Shaping a nanobody against RecR

Our target is RecR from Pseudomonadota, a protein involved in bacterial recombinational DNA repair. The site combines a helix near its C-terminus with neighboring loops and strands.

Here is the target: MKNNIPAELTKSINALAKLPGVGRVSAKRAVLHMLQDKSLIANLVENLTALEQNITTCQVCGNIATSEICDICQDEQRDSKLLCVVEGVSQLWAMESAESFGGKYFVLNGLLNALEGKGPDEIGITKLINLVQQNKVEEVILAISASVDGQTTTHVIAESLQTCDNVQVTSLAKGIPVGAGLDYMDSGTLFLALKNRNSL

And here is the starting nanobody: QVQLQESGGGLVQPGGSLRLSCAASGSTFSRLHFGWYRQDPGKGRELVALILSNGNTDYAGSVKGRFTISRDNAKNTVYLEMSSLKPEDTAVYYCNAVDPYRLRPEGEFWGQGTQVTVSS

Backbone model:
Amino acid sequence: MKNNIPAELTKSINALAKLPGVGRVSAKRAVLHMLQDKSLIANLVENLTALEQNITTCQVCGNIATSEICDICQDEQRDSKLLCVVEGVSQLWAMESAESFGGKYFVLNGLLNALEGKGPDEIGITKLINLVQQNKVEEVILAISASVDGQTTTHVIAESLQTCDNVQVTSLAKGIPVGAGLDYMDSGTLFLALKNRNSL
Amino acid sequence: QVQLQESGGGLVQPGGSLRLSCAASGSTFSRLHFGWYRQDPGKGRELVALILSNGNTDYAGSVKGRFTISRDNAKNTVYLEMSSLKPEDTAVYYCNAVDPYRLRPEGEFWGQGTQVTVSS
């Protein structure tokens, strides 16, 4: 190679480039920048090590947790009969930072997508149905995007919940956009979407 | 259980000002979200202003810049400062409270309403 790049650089660039939204060009720029200030590398390694060792997924709802069960699931003041289903942890964080919802959550592993091999079990619908039955949840709020995959996921969840006794299924009032939605929605709009939710 | 009592309504001339108060009884005032709604006869209730437990506010477009909602957690009271009043602001104004920890019908509370009339 006229440009024989050291293996350590190539492996680091390739590892970062596997991350969603990070292309090979961006990964290369990040790695080369870190070499200009190696304290960034040391700090990143320390923090990523702590992440790997101390952060887990809540066994009940799929939230980020520091133990087997997250703080939200352990909170006895929250309404355990009201369960909000979100596409991922980012949406849960948006709801929590807006302080608009005091029930419990269930975090899907994304949306149904046959091309990506994301069926009902893979995104956690079976686990959701079991949780609803086990905790005798009275209402499931679907905070899922209006995309094709989101509508399909909403439909499948609503039909699956028909086997559960005394469970009402609702969705947020219109206007929750895919990808950028909840993170950029102000807390008042989110609260009103929850308050004015529609039966399915 | 939360009980809401509105006061401060009345008759005022166009361009005038009024201050509505909503006294809340019961525990948990600090976690509640409050709103002022208004209603013309034969119509549904319209959200006028919203104040969340964290102090964030939102307003209907028709009142933005003229009305200010606020809360005093020490006095368990929510206020609506209304200025530059117009005849179309004439309505019964209702205080609404929602417990986000009980976001179901039993966690929503309404006052009895107070009449605001803007007329020459």

Both chains are numbered sequentially, without an antibody numbering scheme. Every structure and binding outcome here is computed, not measured. Swaps are always in the nanobody, and each mutant is compared with the parent sequence, the best design so far.

1. We begin with Asp58 to Lys, in CDR2, where the aspartate sits near RecR's similarly charged Asp186. When this swap enters the parent sequence, predicted binding improves. The lysine lies against RecR's Gly188 and Leu192 and hydrogen-bonds to Thr189, probably adding contact while relieving repulsion. This mutant becomes the parent sequence.

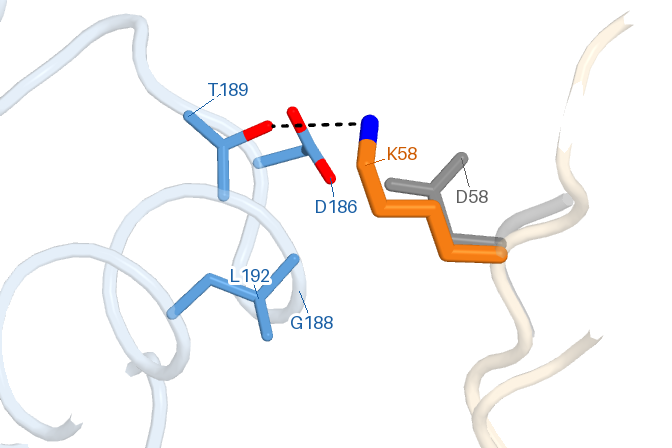
Asp58 to Lys beside RecR's Asp186, Gly188, Thr189 and Leu192, with the old side chain gray, the new one orange and target residues blue. Dashes in these pictures mark polar contacts in a single prediction; the text goes by what most predictions agree on, which may be fewer bonds.

2. Next come Asn54 to Thr and Arg102 to Asp. The asparagine grazes RecR's Ala98, Glu99 and Ser187; the arginine, in CDR3, hydrogen-bonds to its Gln77 backbone. This mutant is a weaker predicted binder. Thr54 rests against the target's Glu99, but Asp102 finds no lasting partner, and the nanobody's Arg104 loses its salt bridge to Asp79. Added negative charge may suit this acidic patch poorly.

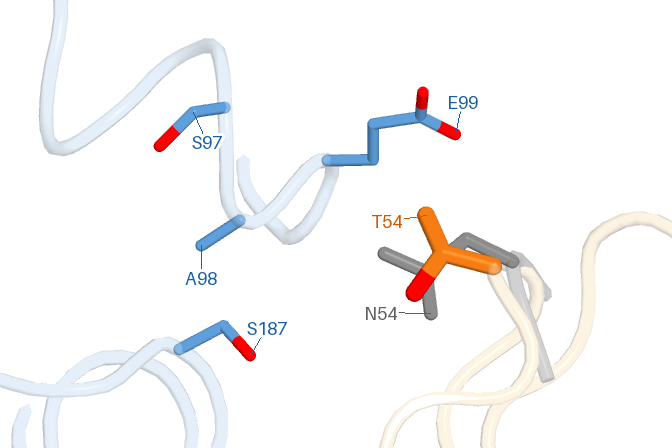
Asn54 to Thr near RecR's Ala98, Glu99 and Ser187.

3. Now take Asn56 to Ser, Val98 to Trp and Glu108 to Asp. On RecR's helix, the asparagine hydrogen-bonds to Ser187, the valine touches Phe191 and Lys195, and the glutamate pairs with Lys195. The modeled complex binds far less tightly than the parent's. Trp98 keeps the valine's partners, but the hydrogen bond and salt bridge disappear, perhaps because serine and aspartate are too short.

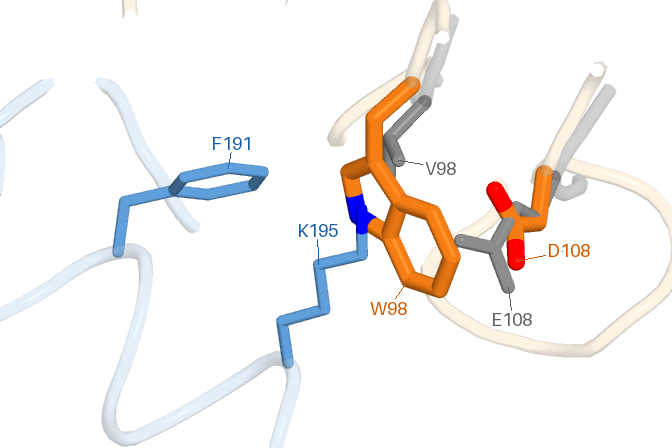
Val98 to Trp and Glu108 to Asp beside RecR's Phe191 and Lys195.

4. Consider Leu50 to Tyr, Ser53 to Tyr and Arg104 to His. The leucine covers RecR's Gly188, Phe191 and Leu192, the serine brushes Glu99, and the arginine forms salt bridges with Asp79 and Glu138. With these swaps, predicted binding is greatly weakened. No reliable arrangement of the complex emerges, so crowding by the tyrosines and loss of the arginine's charge remain guesses.

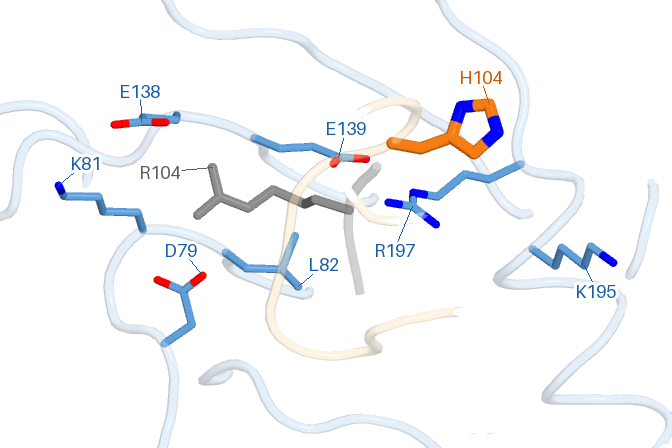
Arg104 to His with RecR's Asp79, Glu138 and surrounding residues.

5. Here Ser53 goes to Asp, alone, where the serine only skims RecR's Glu99. The mutant is expected to bind more weakly than the parent sequence. The aspartate puts negative charge beside that glutamate, making repulsion the likely cause. The nanobody's Arg102 also loses its hydrogen bond to Gln77.

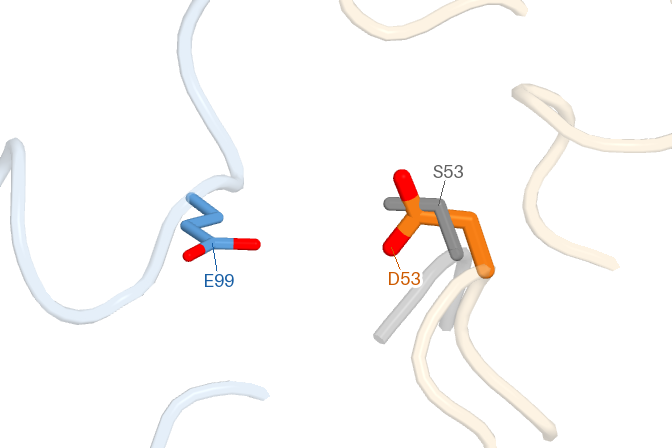
Ser53 to Asp beside RecR's Glu99.

6. We pair His33 to Tyr with Val98 to Trp and Glu108 to Asp. The histidine, in CDR1, hydrogen-bonds to RecR's Glu99 backbone and touches Phe191; the valine meets Phe191 and Lys195, and the glutamate pairs with Lys195. The complex is predicted to be far weaker, and it cannot be modeled with confidence. Two larger rings might crowd Phe191, but no single swap can be blamed.

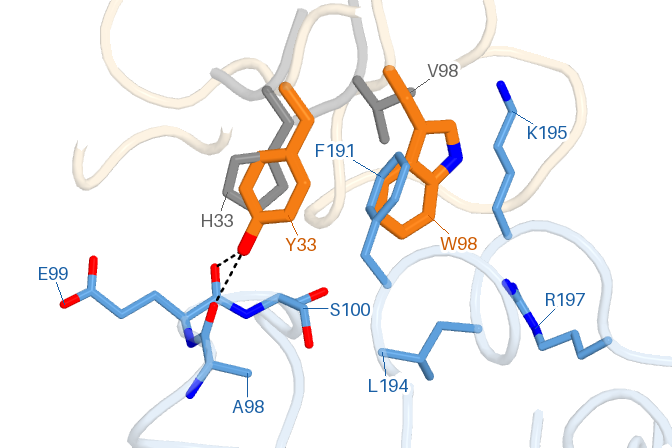
His33 to Tyr and Val98 to Trp near RecR's Glu99, Phe191 and Lys195.

7. Now Tyr101 goes to His. This CDR3 tyrosine lies against RecR's Gln77, Arg78 and Gly102. Introduced into the parent sequence, the swap sharply weakens predicted binding. Yet histidine keeps those neighbors and adds a hydrogen bond to the Gln77 backbone, while the nanobody's Arg102 loses its own. These contacts don't explain so large a drop; perhaps the larger ring fits better.

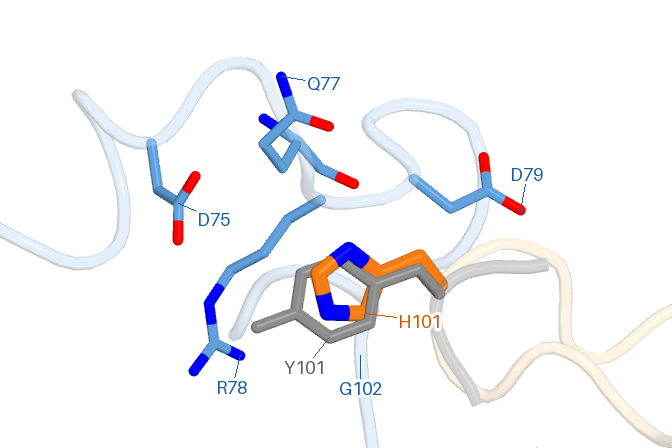
Tyr101 to His beside RecR's Gln77, Arg78 and Gly102.

8. Next are Lys58 to Ile, Leu103 to Ile and Glu108 to Tyr. The lysine contacts RecR's Gly188, Thr189 and Leu192; the leucine touches Leu194 and bonds through its backbone to Arg197; the glutamate pairs with Lys195. This mutant is a much weaker predicted binder. Ile103 keeps its partners and adds the target's Phe191, but Ile58 retains only Gly188, and Tyr108 hardly reaches Lys195. The lost polar interactions plausibly outweigh the new packing.

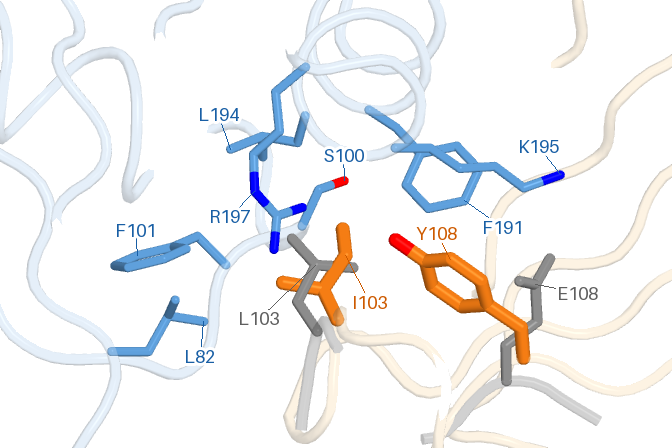
Leu103 to Ile and Glu108 to Tyr near RecR's Phe191, Leu194, Lys195 and Arg197.

9. Take Leu103 to Lys and Arg104 to Lys. The leucine sits against RecR's Leu194, and the arginine bridges Asp79 and Glu138. The modeled complex binds less tightly. Lys103 leaves Leu194 and takes over the target's Glu138, while Lys104 turns toward Arg197 and the Lys195 backbone. Positive charge alone apparently cannot replace the original division between hydrophobic packing and salt bridges.

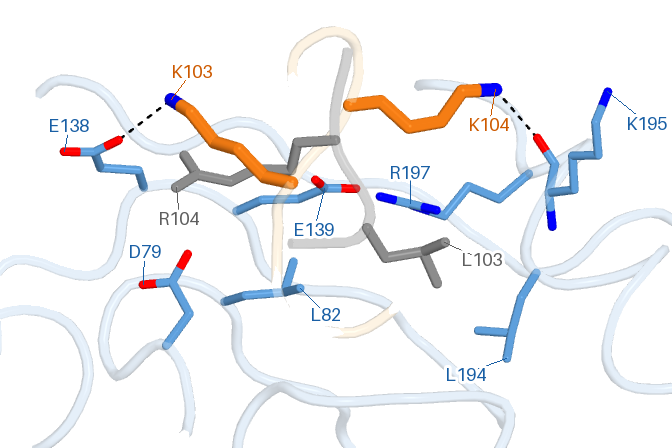
Leu103 to Lys and Arg104 to Lys near RecR's Asp79, Glu138, Leu194, Lys195 and Arg197.

10. We now try Lys58 to Asp with Leu103 to Pro. The lysine lies along RecR's helix, and the leucine contacts Leu194 and Arg197. With both introduced, predicted binding falls steeply. Asp58 again faces the target's Asp186. Pro103 touches Leu82 instead of its old partners, and the nanobody's Arg104 loses Asp79. Proline lacks a backbone amide hydrogen and restricts loop shape, which may compound the renewed repulsion.

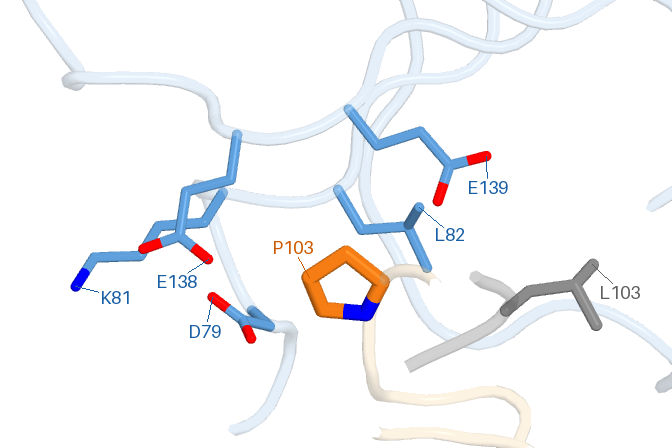
Leu103 to Pro near RecR's Asp79, Leu82 and Glu138, with the parent laid onto the mutant's pose.

11. Here we have Leu50 to Phe, Asn54 to Glu and Asn96 to Asp. The leucine covers RecR's Gly188, Phe191 and Leu192, Asn54 lightly touches the Glu99 area, and Asn96 hydrogen-bonds to Lys195. This mutant is expected to be a weaker binder, although Asp96 gains a salt bridge to Lys195, and Lys58 one to Asp186. Phe50 loses Gly188, and the nanobody's His33 loses Glu99. Glu54 sits near that same target glutamate, so repulsion may contribute again.

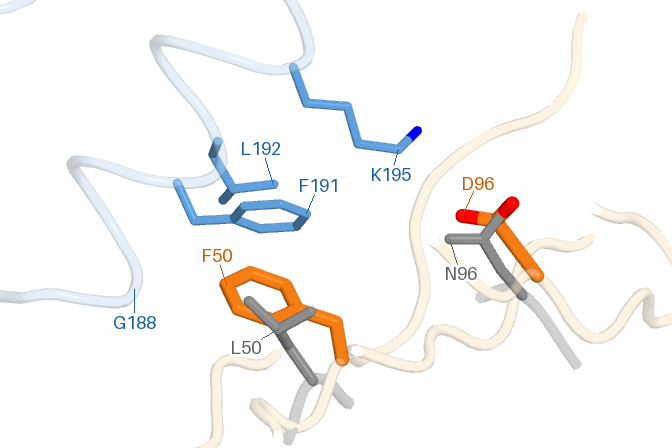
Leu50 to Phe and Asn96 to Asp beside RecR's Gly188, Phe191, Leu192 and Lys195.

12. Consider Leu52 to Ile and Leu103 to Met. The first leucine touches RecR's Ser187 and Phe191; the second contacts Leu194 and Arg197. The complex is predicted to bind more tightly. Both replacements keep their partners; Ile52 adds the target's Gly188, and Met103 adds its Phe101 and Phe191. Fuller hydrophobic packing is a reasonable explanation, though neither swap is tested alone. This mutant becomes the parent sequence.

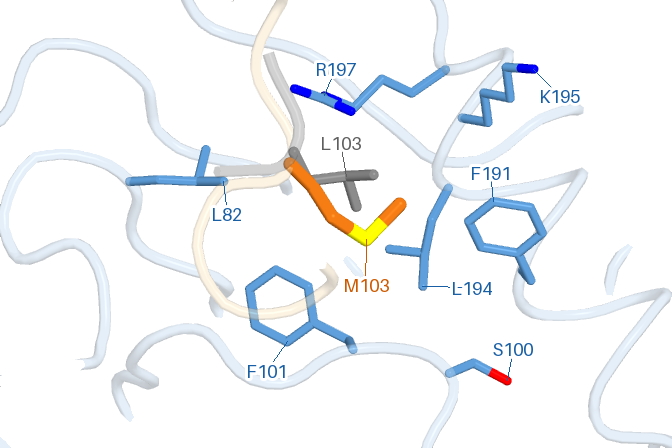
Leu103 to Met among RecR's Phe101, Phe191, Leu194 and Arg197.

13. Next come Leu32 to Phe, Pro100 to Lys and Arg102 to Lys. The leucine has no persistent contact with RecR, the proline touches its Phe101 and bonds backbone to backbone with Gly102, and the arginine now only grazes Gln77 and Asp79. With these swaps, predicted binding improves. Phe32 and Lys102 contribute little or no contact. Lys100, the likeliest contributor, keeps the backbone bond, lies along RecR's Ser100 to Gly102 and hydrogen-bonds to the Glu99 backbone. All three swaps are carried forward.

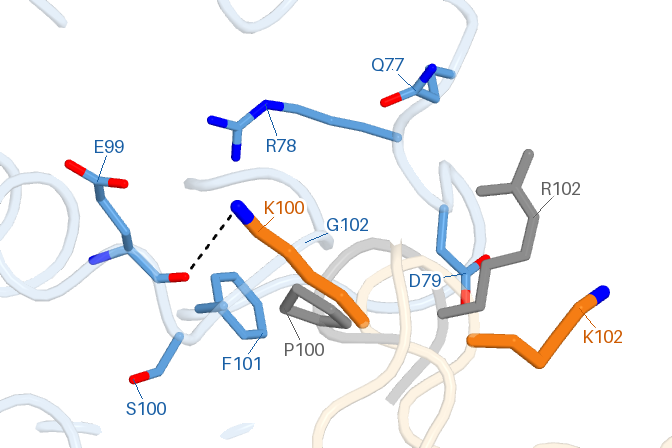
Pro100 to Lys and Arg102 to Lys near RecR's Gln77, Asp79 and Glu99 through Gly102.

14. Now Lys100 goes back to Pro, replacing the side chain that follows RecR's Glu99 to Gly102 loop. This mutant is a weaker predicted binder. Proline keeps backbone bonding but no longer touches the target's Glu99 or Ser100. Some earlier contacts return, while the nanobody's Asn54 and Tyr101 lose hydrogen bonds to Glu99 and Gln77. This isolates a benefit from Lys100, probably its reach along the loop.

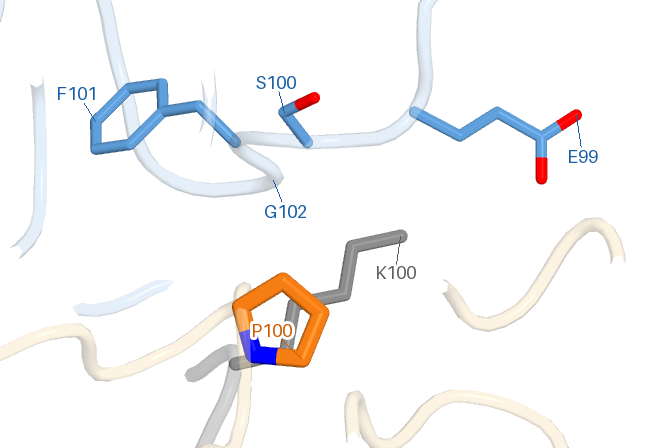
Lys100 to Pro beside RecR's Glu99, Ser100, Phe101 and Gly102.

15. We turn to Leu50 to Lys, where the leucine rests on RecR's Phe191 and Leu192. The complex is predicted to bind far less tightly, and the model yields no trustworthy placement. Burying a charge against these hydrophobic residues would be costly, which is a likely explanation.

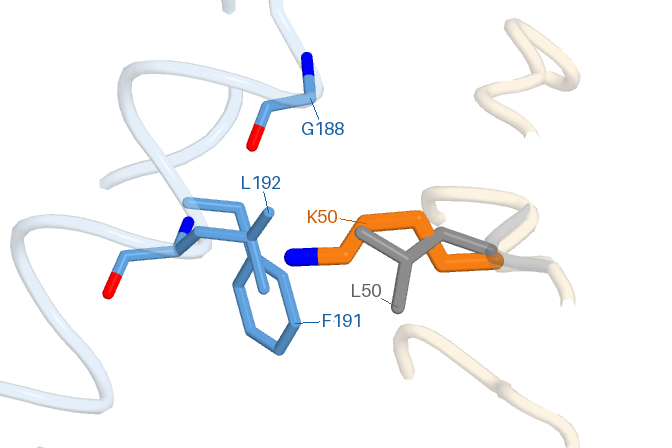
Leu50 to Lys near RecR's Gly188, Phe191 and Leu192, with the mutant laid onto the parent's pose.

The best design overall is mutant 13, carrying Phe32, Ile52, Lys58, Lys100, Lys102 and Met103. Its interface is confidently modeled, and its predicted binding is far better than the starting nanobody's.

Here is its sequence: QVQLQESGGGLVQPGGSLRLSCAASGSTFSRFHFGWYRQDPGKGRELVALIISNGNTKYAGSVKGRFTISRDNAKNTVYLEMSSLKPEDTAVYYCNAVDKYKMRPEGEFWGQGTQVTVSS

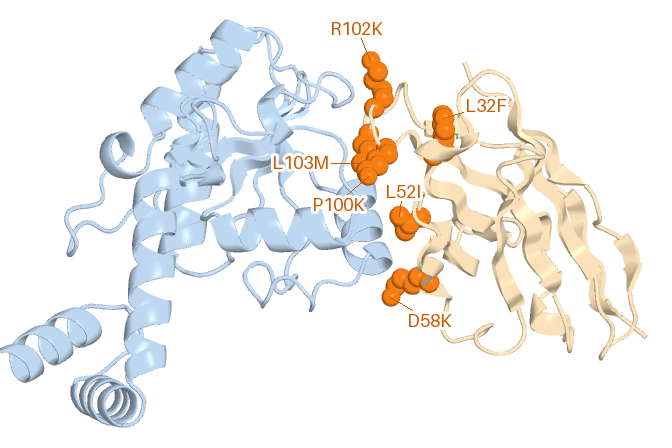
The final complex, with RecR pale blue, the nanobody pale orange and side chains that differ from the start as orange spheres.

So what does RecR want? The predictions favor nonaromatic hydrophobic side chains around its Phe191, Leu192 and Leu194, supplied by the nanobody's Leu47, Leu50, Ile52, Val98 and Met103, with His33 alongside. They favor lysine at nanobody positions 58 and 100, along the target's helix and Glu99 loop, and tyrosine at 101, against its Gln77 and Arg78. The best design also keeps Arg104 paired with RecR's Asp79 and Glu138, Glu108 with Lys195, and Asn56 with Ser187, although these three were only changed in combination with other swaps.

The predictions argue against acidic residues facing RecR's Glu99 or Asp186, lysine at nanobody position 50 and histidine at 101. More tentatively, they disfavor larger rings around the target's Phe191, shortened polar side chains that lose their partners, and lysine or proline at nanobody position 103.